# Shaping a nanobody against a nucleotidyltransferase domain

The target is a polymerase beta nucleotidyltransferase domain-containing protein from Ignavibacteria, or possibly one domain of it.

Target sequence: MAVTQEAINRAVEITKQFGVSKLVLFGSAVDDIQNAEDLDFAVEGVKGWDIIRLAAISEDELKINVDVVPIEPNNKFIAHILNYGKVLYS

Starting nanobody (VHH): QLQLVESGGGLVQAGGSMRLSCAASGFDLNDDAGWHRQAPGKQRELVAKIESGGAGADDSVKGRFTISRDNTKNTVYLQMNSLKVEDTAVYYCAAFKYDEFHFEHYWGQGTQVTVSS

Here is the predicted structure of the unmutated complex.
């Protein structure tokens, strides 16, 4: 399936159902949505097994590969995401 | 090269037993691992997990399903006893690990379990 703005909008709704308090889009969909093959999100307010379930439910509904990572302090990868990703809500 | 492969699903009569296996290649299953399931028309739900604090199962399957791990085979198992028709679902193995620079998670492609009355 193709990554589209409609898919991103639906992912936003799914993340809200899980109680996500901050959602950041990163990866290729930020700068080159037309060639993106995956959706990559960083999330705050959801941890552990709920992150994995969120990714799977999103993939099942959207038919797009979805990666979800937690926003954690003192992680250099997360710091990069927060500097260069697109905050969808917070 | 990094993957989880489920096996052991199939058709079973209510009251029966079945054991699912989930083998990892390309990484160790020595961190958090678990099983989810998706029944027709429903969202995936966590069924059982094994983590550093111990093993646990969802209330709907508590006492009937047991998760275990064999580190020598890099494999996680789900023993399902006293199966009910409502246990019919695709069962997915999942694992996640957090390293210094990444949070990574893995899913298998699923194995169908069908419980007939």
């Amino acid at each position: 399936m193709a990554v589209t703005q409609e898919a991103i909008n639906r992912a936003v709704e799914i993340t809200k159902q899980f109680g996500v308090s901050k959602l950041v889009l990163f990866g290729s969909a930020v700068d080159d949505i037309q060639n993106a093959e995956d959706l990559d999100f960083a999330v705050e307010g959801v941890k552990g097994w709920d992150i994995i379930r969120l990714a799977a439910i999103s993939e099942d509904e959207l038919k797009i590969n979805v990666d979800v990572v937690p926003i954690e302090p003192n992680n250099k990868f997360i710091a990069h995401i927060l500097n260069y990703g697109k905050v969808l809500y917070s | 090269q990094l993957q989880l492969v489920e096996s052991g699903g199939g058709l079973v009569q209510a009251g029966g037993s079945m054991r699912l296996s989930c083998a990892a290649s390309g990484f160790d299953l020595n961190d958090d691992a678990g099983w989810h399931r998706q029944a027709p028309g429903k969202q995936r739900e966590l069924v059982a997990k094994i983590e550093s604090g111990g093993a646990g199962a969802d209330d709907s399957v508590k006492g009937r399903f047991t998760i275990s791990r064999d580190n020598t085979k890099n494999t996680v198992y789900l023993q399902m006893n006293s199966l009910k028709v409502e246990d019919t679902a695709v069962y997915y193995c999942a694992a996640f690990k957090y390293d210094e620079f990444h949070f990574e998670h893995y899913w298998g492609q699923g194995t169908q379990v069908t419980v007939s009355s």

The site on the target spans a helix bearing W49, I51, I52, R53, A56, I57 and D60, the strand residue P70, and the loop residues G48 and E72 to N75. Numbering runs sequentially along each chain, without an antibody scheme.

None of these binders has been made or tested, so every structure and outcome is computed. Each variant is built on the best design so far, called the reference, and compared with it.

## CDR1 and CDR2 around target W49

Binder D32, in CDR1, rests against target W49. Does D32N weaken binding?

Prediction: No, it strengthens it, and the variant becomes the reference. N32 keeps the contact, while binder E51 gains a hydrogen bond to W49 and binder F103 reaches target I52. A neutral amide may suit the indole ring better than a charge does.

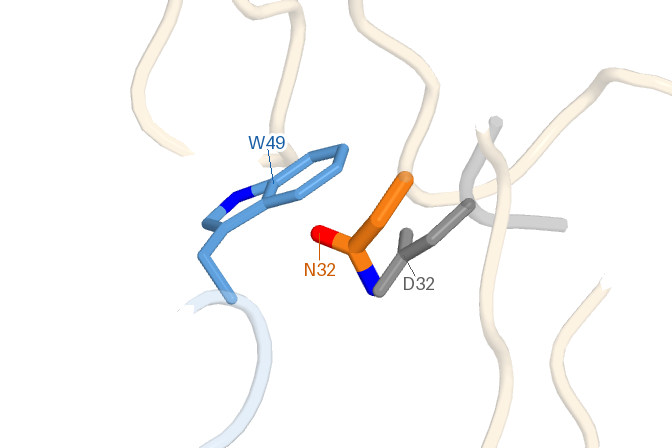
D32N beside target W49, with the old side chain gray, the new one orange and the target blue. Here and below, any dashes link polar atoms that lie close in one sampled model; only those that persist from model to model count as bonds in the text.

Binder E51 now hydrogen-bonds to target W49, and binder H105 leans on target I52. Following E51Y+H105F, how does binding compare with the reference?

Prediction: It is far worse. No reliable bound arrangement emerges. Losing the glutamate's hydrogen bond or adding bulk at either position could be responsible.

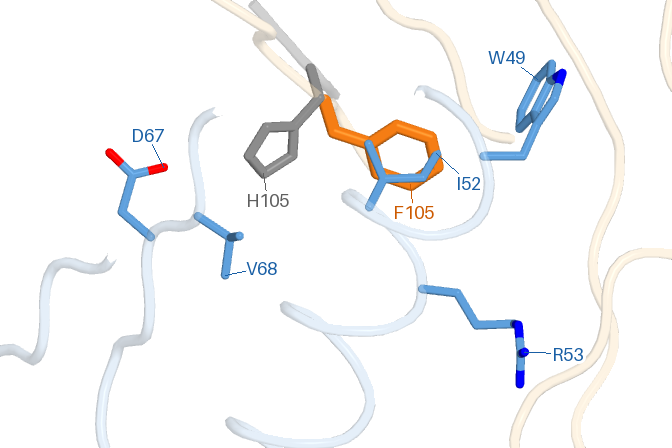
H105F laid onto the earlier design's pose, near target W49, I52, R53, D67 and V68.

## CDR3 along the target helix

Binder A94 grazes target W49 and I52, while binder F103 lies against target G48, I51, I52 and P70. Say we introduce A94V+F103L: gain, loss, or no real change in binding?

Prediction: Loss. The binder's placement becomes uncertain. Leucine may cover less of this nonpolar patch, or valine may crowd the helix.

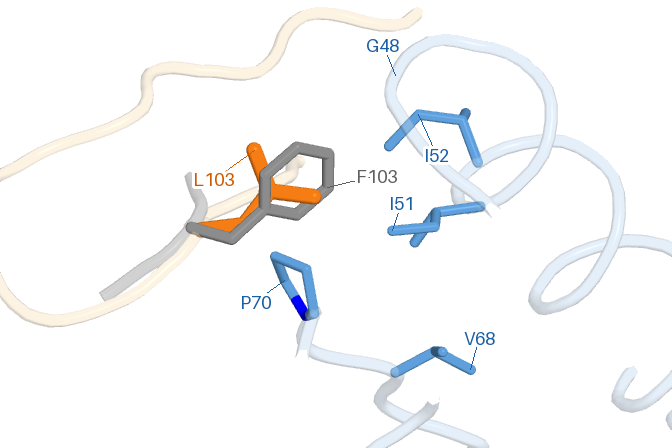
F103L among target G48, I51, I52, V68 and P70.

Binder F96 contacts target G48, W49 and I52. Does F96L weaken binding?

Prediction: Yes, it does. Leucine is also hydrophobic, and without a dependable model of the complex, the contacts cannot explain its cost in this reference.

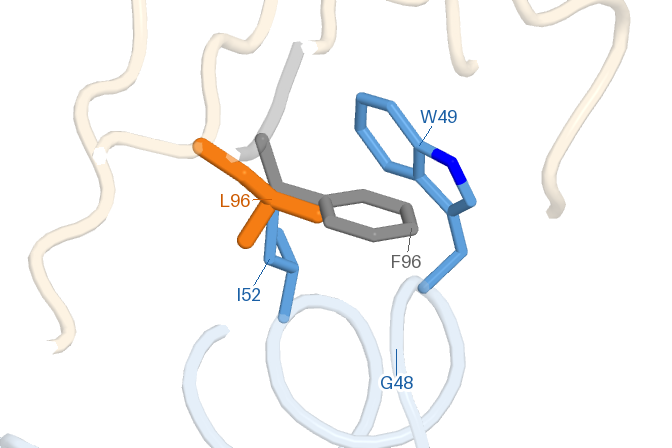
F96L beside target G48, W49 and I52.

Binder H102 only brushes target N75, while binder H105 sits against target I52. After H102Y+H105G, how does the binder compare with the reference?

Prediction: It binds better, and both replacements carry forward. Y102 still brushes N75, and G105 hardly reaches I52. Elsewhere, binder R44 gains a backbone hydrogen bond with target R53, and binder Y98 a hydrogen bond to target E72. Removing a side chain may let the binder settle differently, though neither replacement can be credited alone.

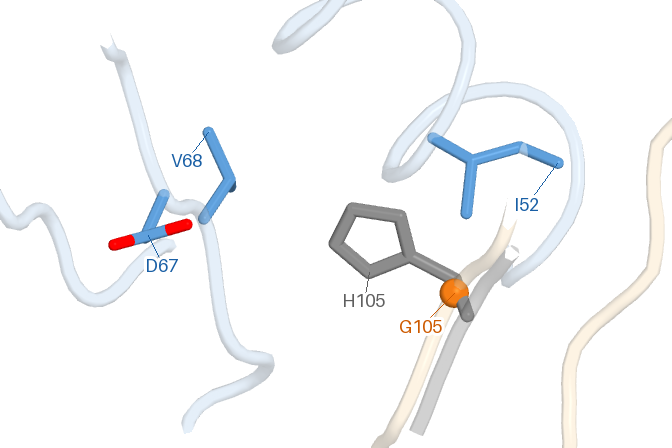
H105G near target I52, D67 and V68.

Binder A94 skims target W49 and I52, and binder F103 covers target G48, I51, I52 and P70. Suppose we make A94D+F103L: gain, loss, or no real change?

Prediction: A large loss. No convincing complex forms in the model. A charge beside hydrophobic residues is plausibly costly, and losing the aromatic ring may add to that.

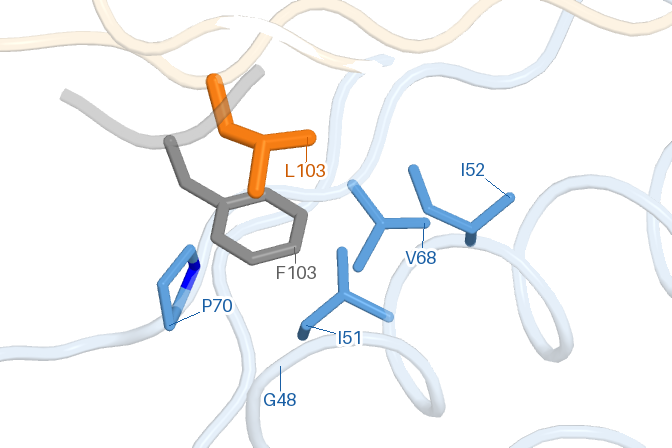
F103L with target G48, I51, I52, V68 and P70.

Binder G105 makes only glancing contact with target I52. Does G105L weaken binding?

Prediction: Yes, greatly. The binder cannot be placed reliably. Leucine looks like a natural partner for isoleucine, but this position may need glycine's small size or backbone freedom.

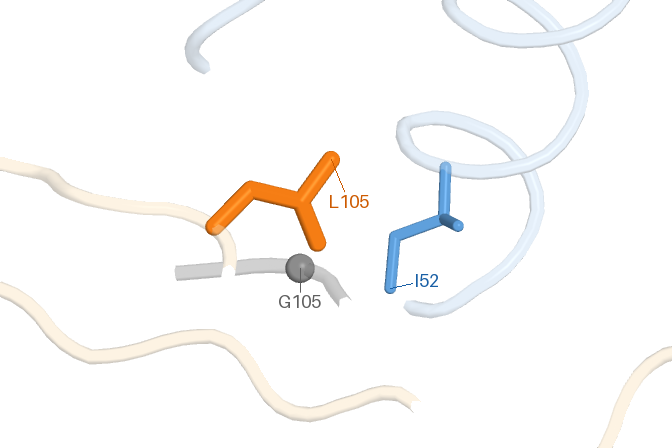
G105L next to target I52.

## CDR3 toward the target strand and loop

Binder E100 lightly touches target N75, and binder F103 rests on target G48, I51, I52 and P70. Following E100D+F103R, how does binding compare with the reference?

Prediction: It is much worse. The bound arrangement is unresolved. Arginine's charge probably suits the nonpolar patch poorly, although the shorter acid at 100 may contribute.

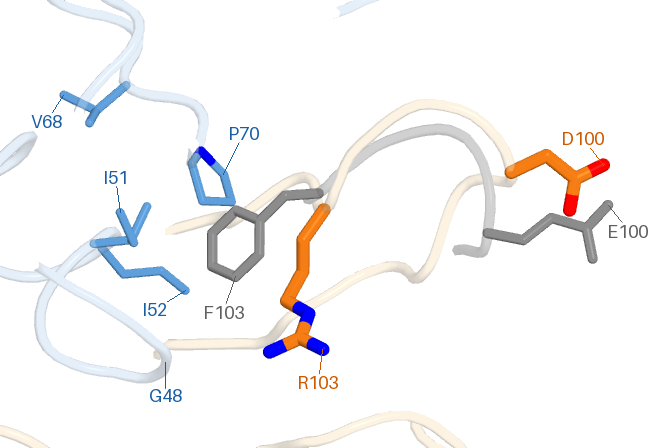
E100D+F103R with target G48, I51, I52, V68 and P70.

Say we change only binder F103, on that same patch, with F103E. Gain, loss, or no real change?

Prediction: A large loss. E103 merely grazes target G48, and binder Y98 loses its hydrogen bond and packing with target E72. Binder F101 and Y102 pick up target F77 and V69, respectively, but apparently cannot make up for the ring's hydrophobic contact.

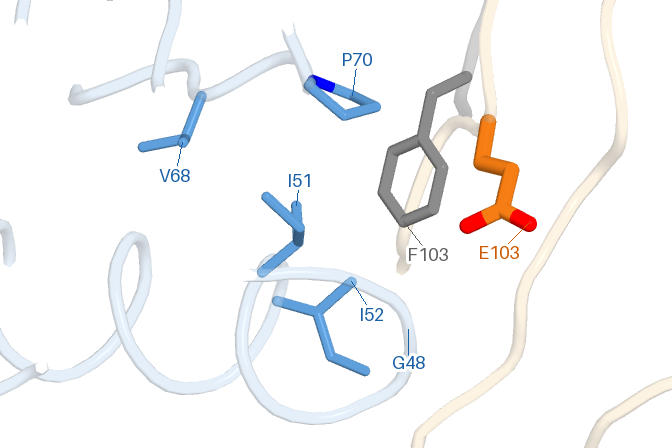
F103E among target G48, I51, I52, V68 and P70.

Binder Y98 lies against target E72 and hydrogen-bonds to it. Does Y98F weaken binding?

Prediction: No, binding looks about the same, and the reference keeps Y98. F98 rests on target P70 instead. The hydrogen bond may be worth little, or the new packing may offset its loss.

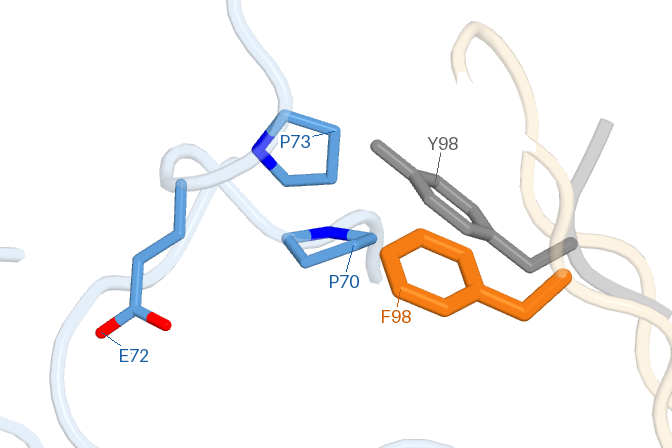
Y98F near target P70, E72 and P73.

## CDR1 beside the tryptophan

Binder G34 just reaches target W49. With G34L, how does the binder compare with the reference?

Prediction: It binds far worse. No trustworthy placement is found. Glycine probably leaves room for the tryptophan, which a leucine would obstruct.

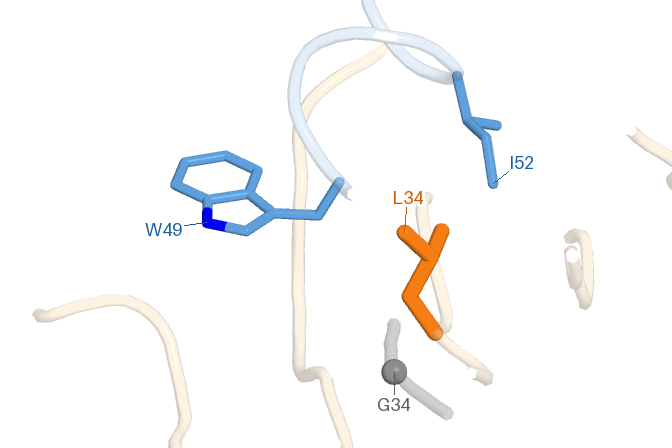
G34L beside target W49 and I52.

Binder N32 sits against target W49. Suppose we introduce N32M: gain, loss, or no real change?

Prediction: A large loss. M32 still meets W49, so the contacts do not explain the drop. A short, neutral, polar side chain may simply fit better.

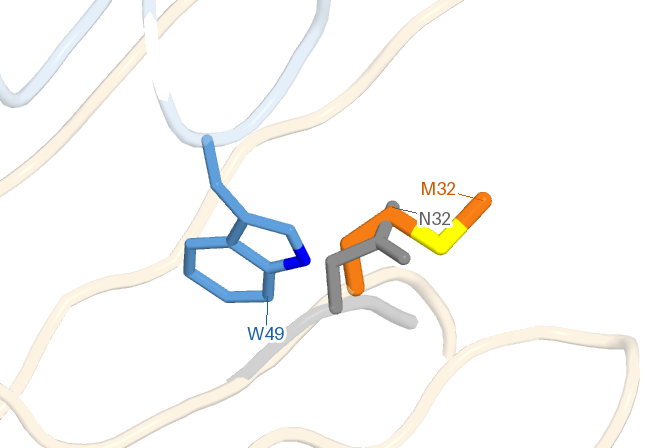
N32M next to target W49.

## The flanks of CDR3 and their neighbours

Binder Y98 packs and hydrogen-bonds with target E72, while binder G105 skims target I52. Does Y98L+G105E weaken binding?

Prediction: Yes, severely. The modelled complex is unreliable. Bulk and charge beside I52 are a plausible cause, but their effect cannot be separated from losing the ring at 98.

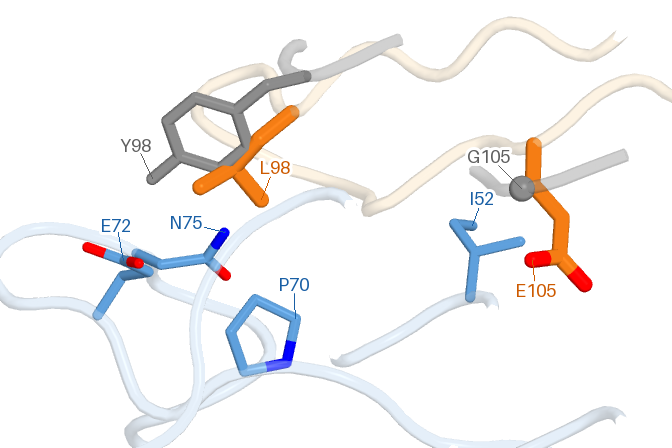
Y98L+G105E with target I52, P70, E72 and N75.

Binder A94 lightly contacts target W49 and I52, as binder Y102 does target N75. Following A94W+Y102S, how does binding compare with the reference?

Prediction: It is far worse. The binder has no clear position on the target. Tryptophan may be too large for alanine's space, though the serine could also matter.

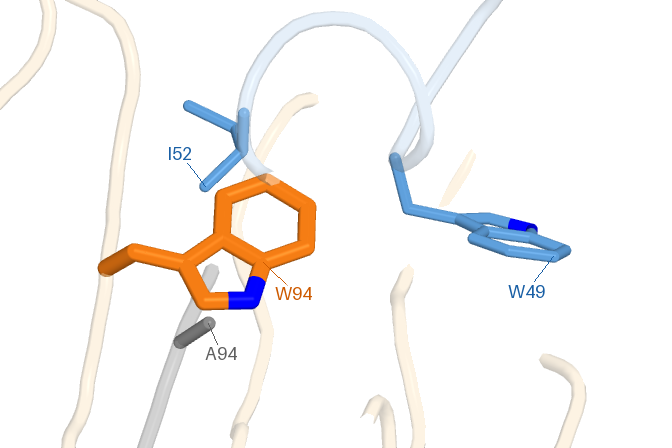
A94W beside target W49 and I52.

Binder G105 sits at the edge of contact with target I52. Say we make G105V: gain, loss, or no real change?

Prediction: A large loss. As with leucine, no dependable complex emerges, suggesting that even a modest branched side chain crowds or stiffens this spot.

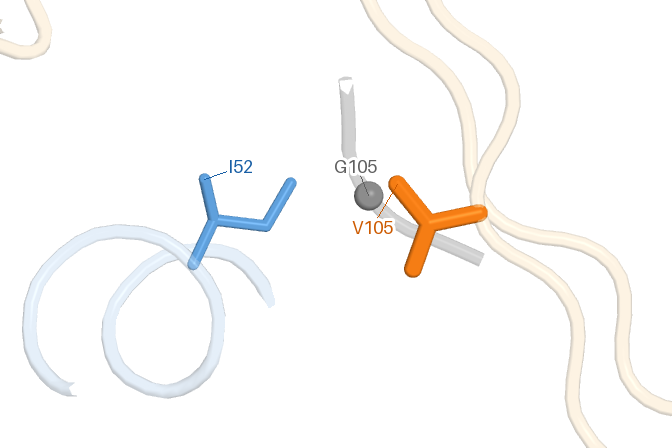
G105V near target I52.

Binder F96 still contacts target G48, W49 and I52, now in a reference carrying H102Y+H105G. Does F96L weaken binding here?

Prediction: No, it strengthens it, and the variant becomes the reference. L96 keeps those contacts. Binder Q38 gains a hydrogen bond to target D60, binder A94 settles against target W49, and the backbones of binder E100 and target N74 hydrogen-bond, while binder Y98 lets go of target E72. The same replacement is unfavorable without H102Y+H105G, so that pair may let CDR3 seat itself around the smaller side chain.

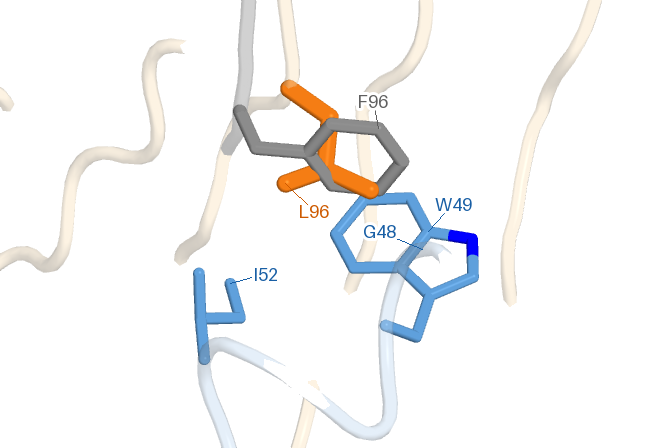
F96L with target G48, W49 and I52.

In neighbouring CDR1, binder N32 rests on target W49, which binder G34 only grazes. After N32F+G34Y, how does the binder compare with the reference?

Prediction: It binds much worse. Its placement is uncertain. Aromatic rings can stack with tryptophan, but here they probably lack the room.

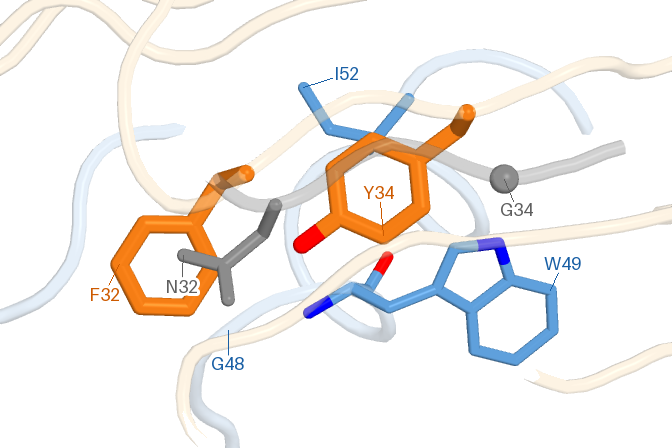
N32F+G34Y near target G48, W49 and I52.

Binder Y106, at the end of CDR3, scarcely touches target I52. Suppose we introduce Y106P: gain, loss, or no real change?

Prediction: A large loss. No credible bound arrangement appears. Proline restricts the backbone and removes its amide hydrogen, which may disturb adjacent binder W107 on the target helix.

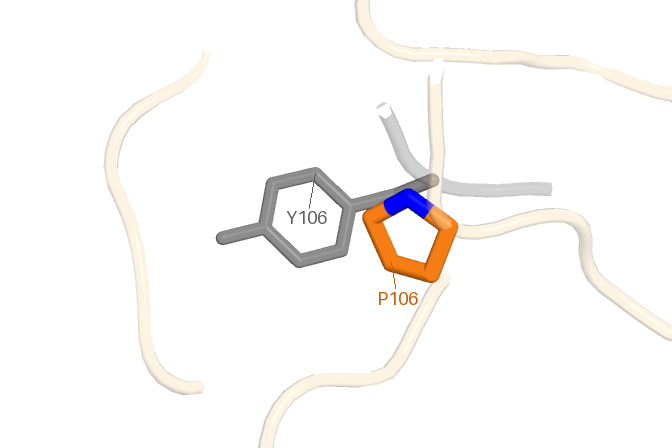
Y106P laid onto the earlier design's pose, with no target residue close enough to draw.

## The whole interface

The best design carries D32N+F96L+H102Y+H105G. It is predicted to bind far better than the starting nanobody, and its interface is modelled with moderate confidence.

Final sequence: QLQLVESGGGLVQAGGSMRLSCAASGFDLNDNAGWHRQAPGKQRELVAKIESGGAGADDSVKGRFTISRDNTKNTVYLQMNSLKVEDTAVYYCAALKYDEFYFEGYWGQGTQVTVSS

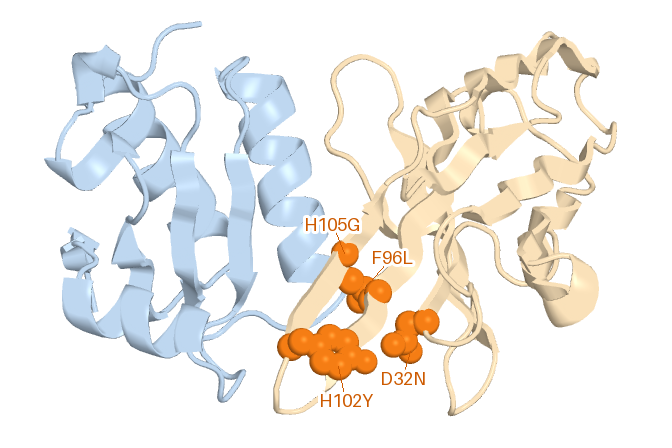
The final complex, with the target pale blue, the binder pale orange and side chains that differ from the start as orange spheres.

What does this target want from a binder? The predictions favor a close fit around target W49 and I52. Binder N32, H36, L46, K49, A94 and L96 surround W49, and binder E51 hydrogen-bonds to it. Farther along the helix, binder framework residues Q38, Q43, R44 and W107 supply packing and hydrogen bonds, although no variant probes them. Binder E100 and F101 meet the target loop at N74 and N75 through backbone hydrogen bonds.

On the binder, the predictions favor a neutral amide at 32, glycine at 34 and 105, probably alanine at 94, and phenylalanine at 103 over target I51, I52 and P70. Position 96 suits a hydrophobic side chain whose best size depends on the rest of CDR3, and 98 tolerates tyrosine or phenylalanine where they are compared. They argue against charge at 103, proline at 106, and added bulk at 34, 105 or probably 94, where light contact with the target need not mean there is room to fill.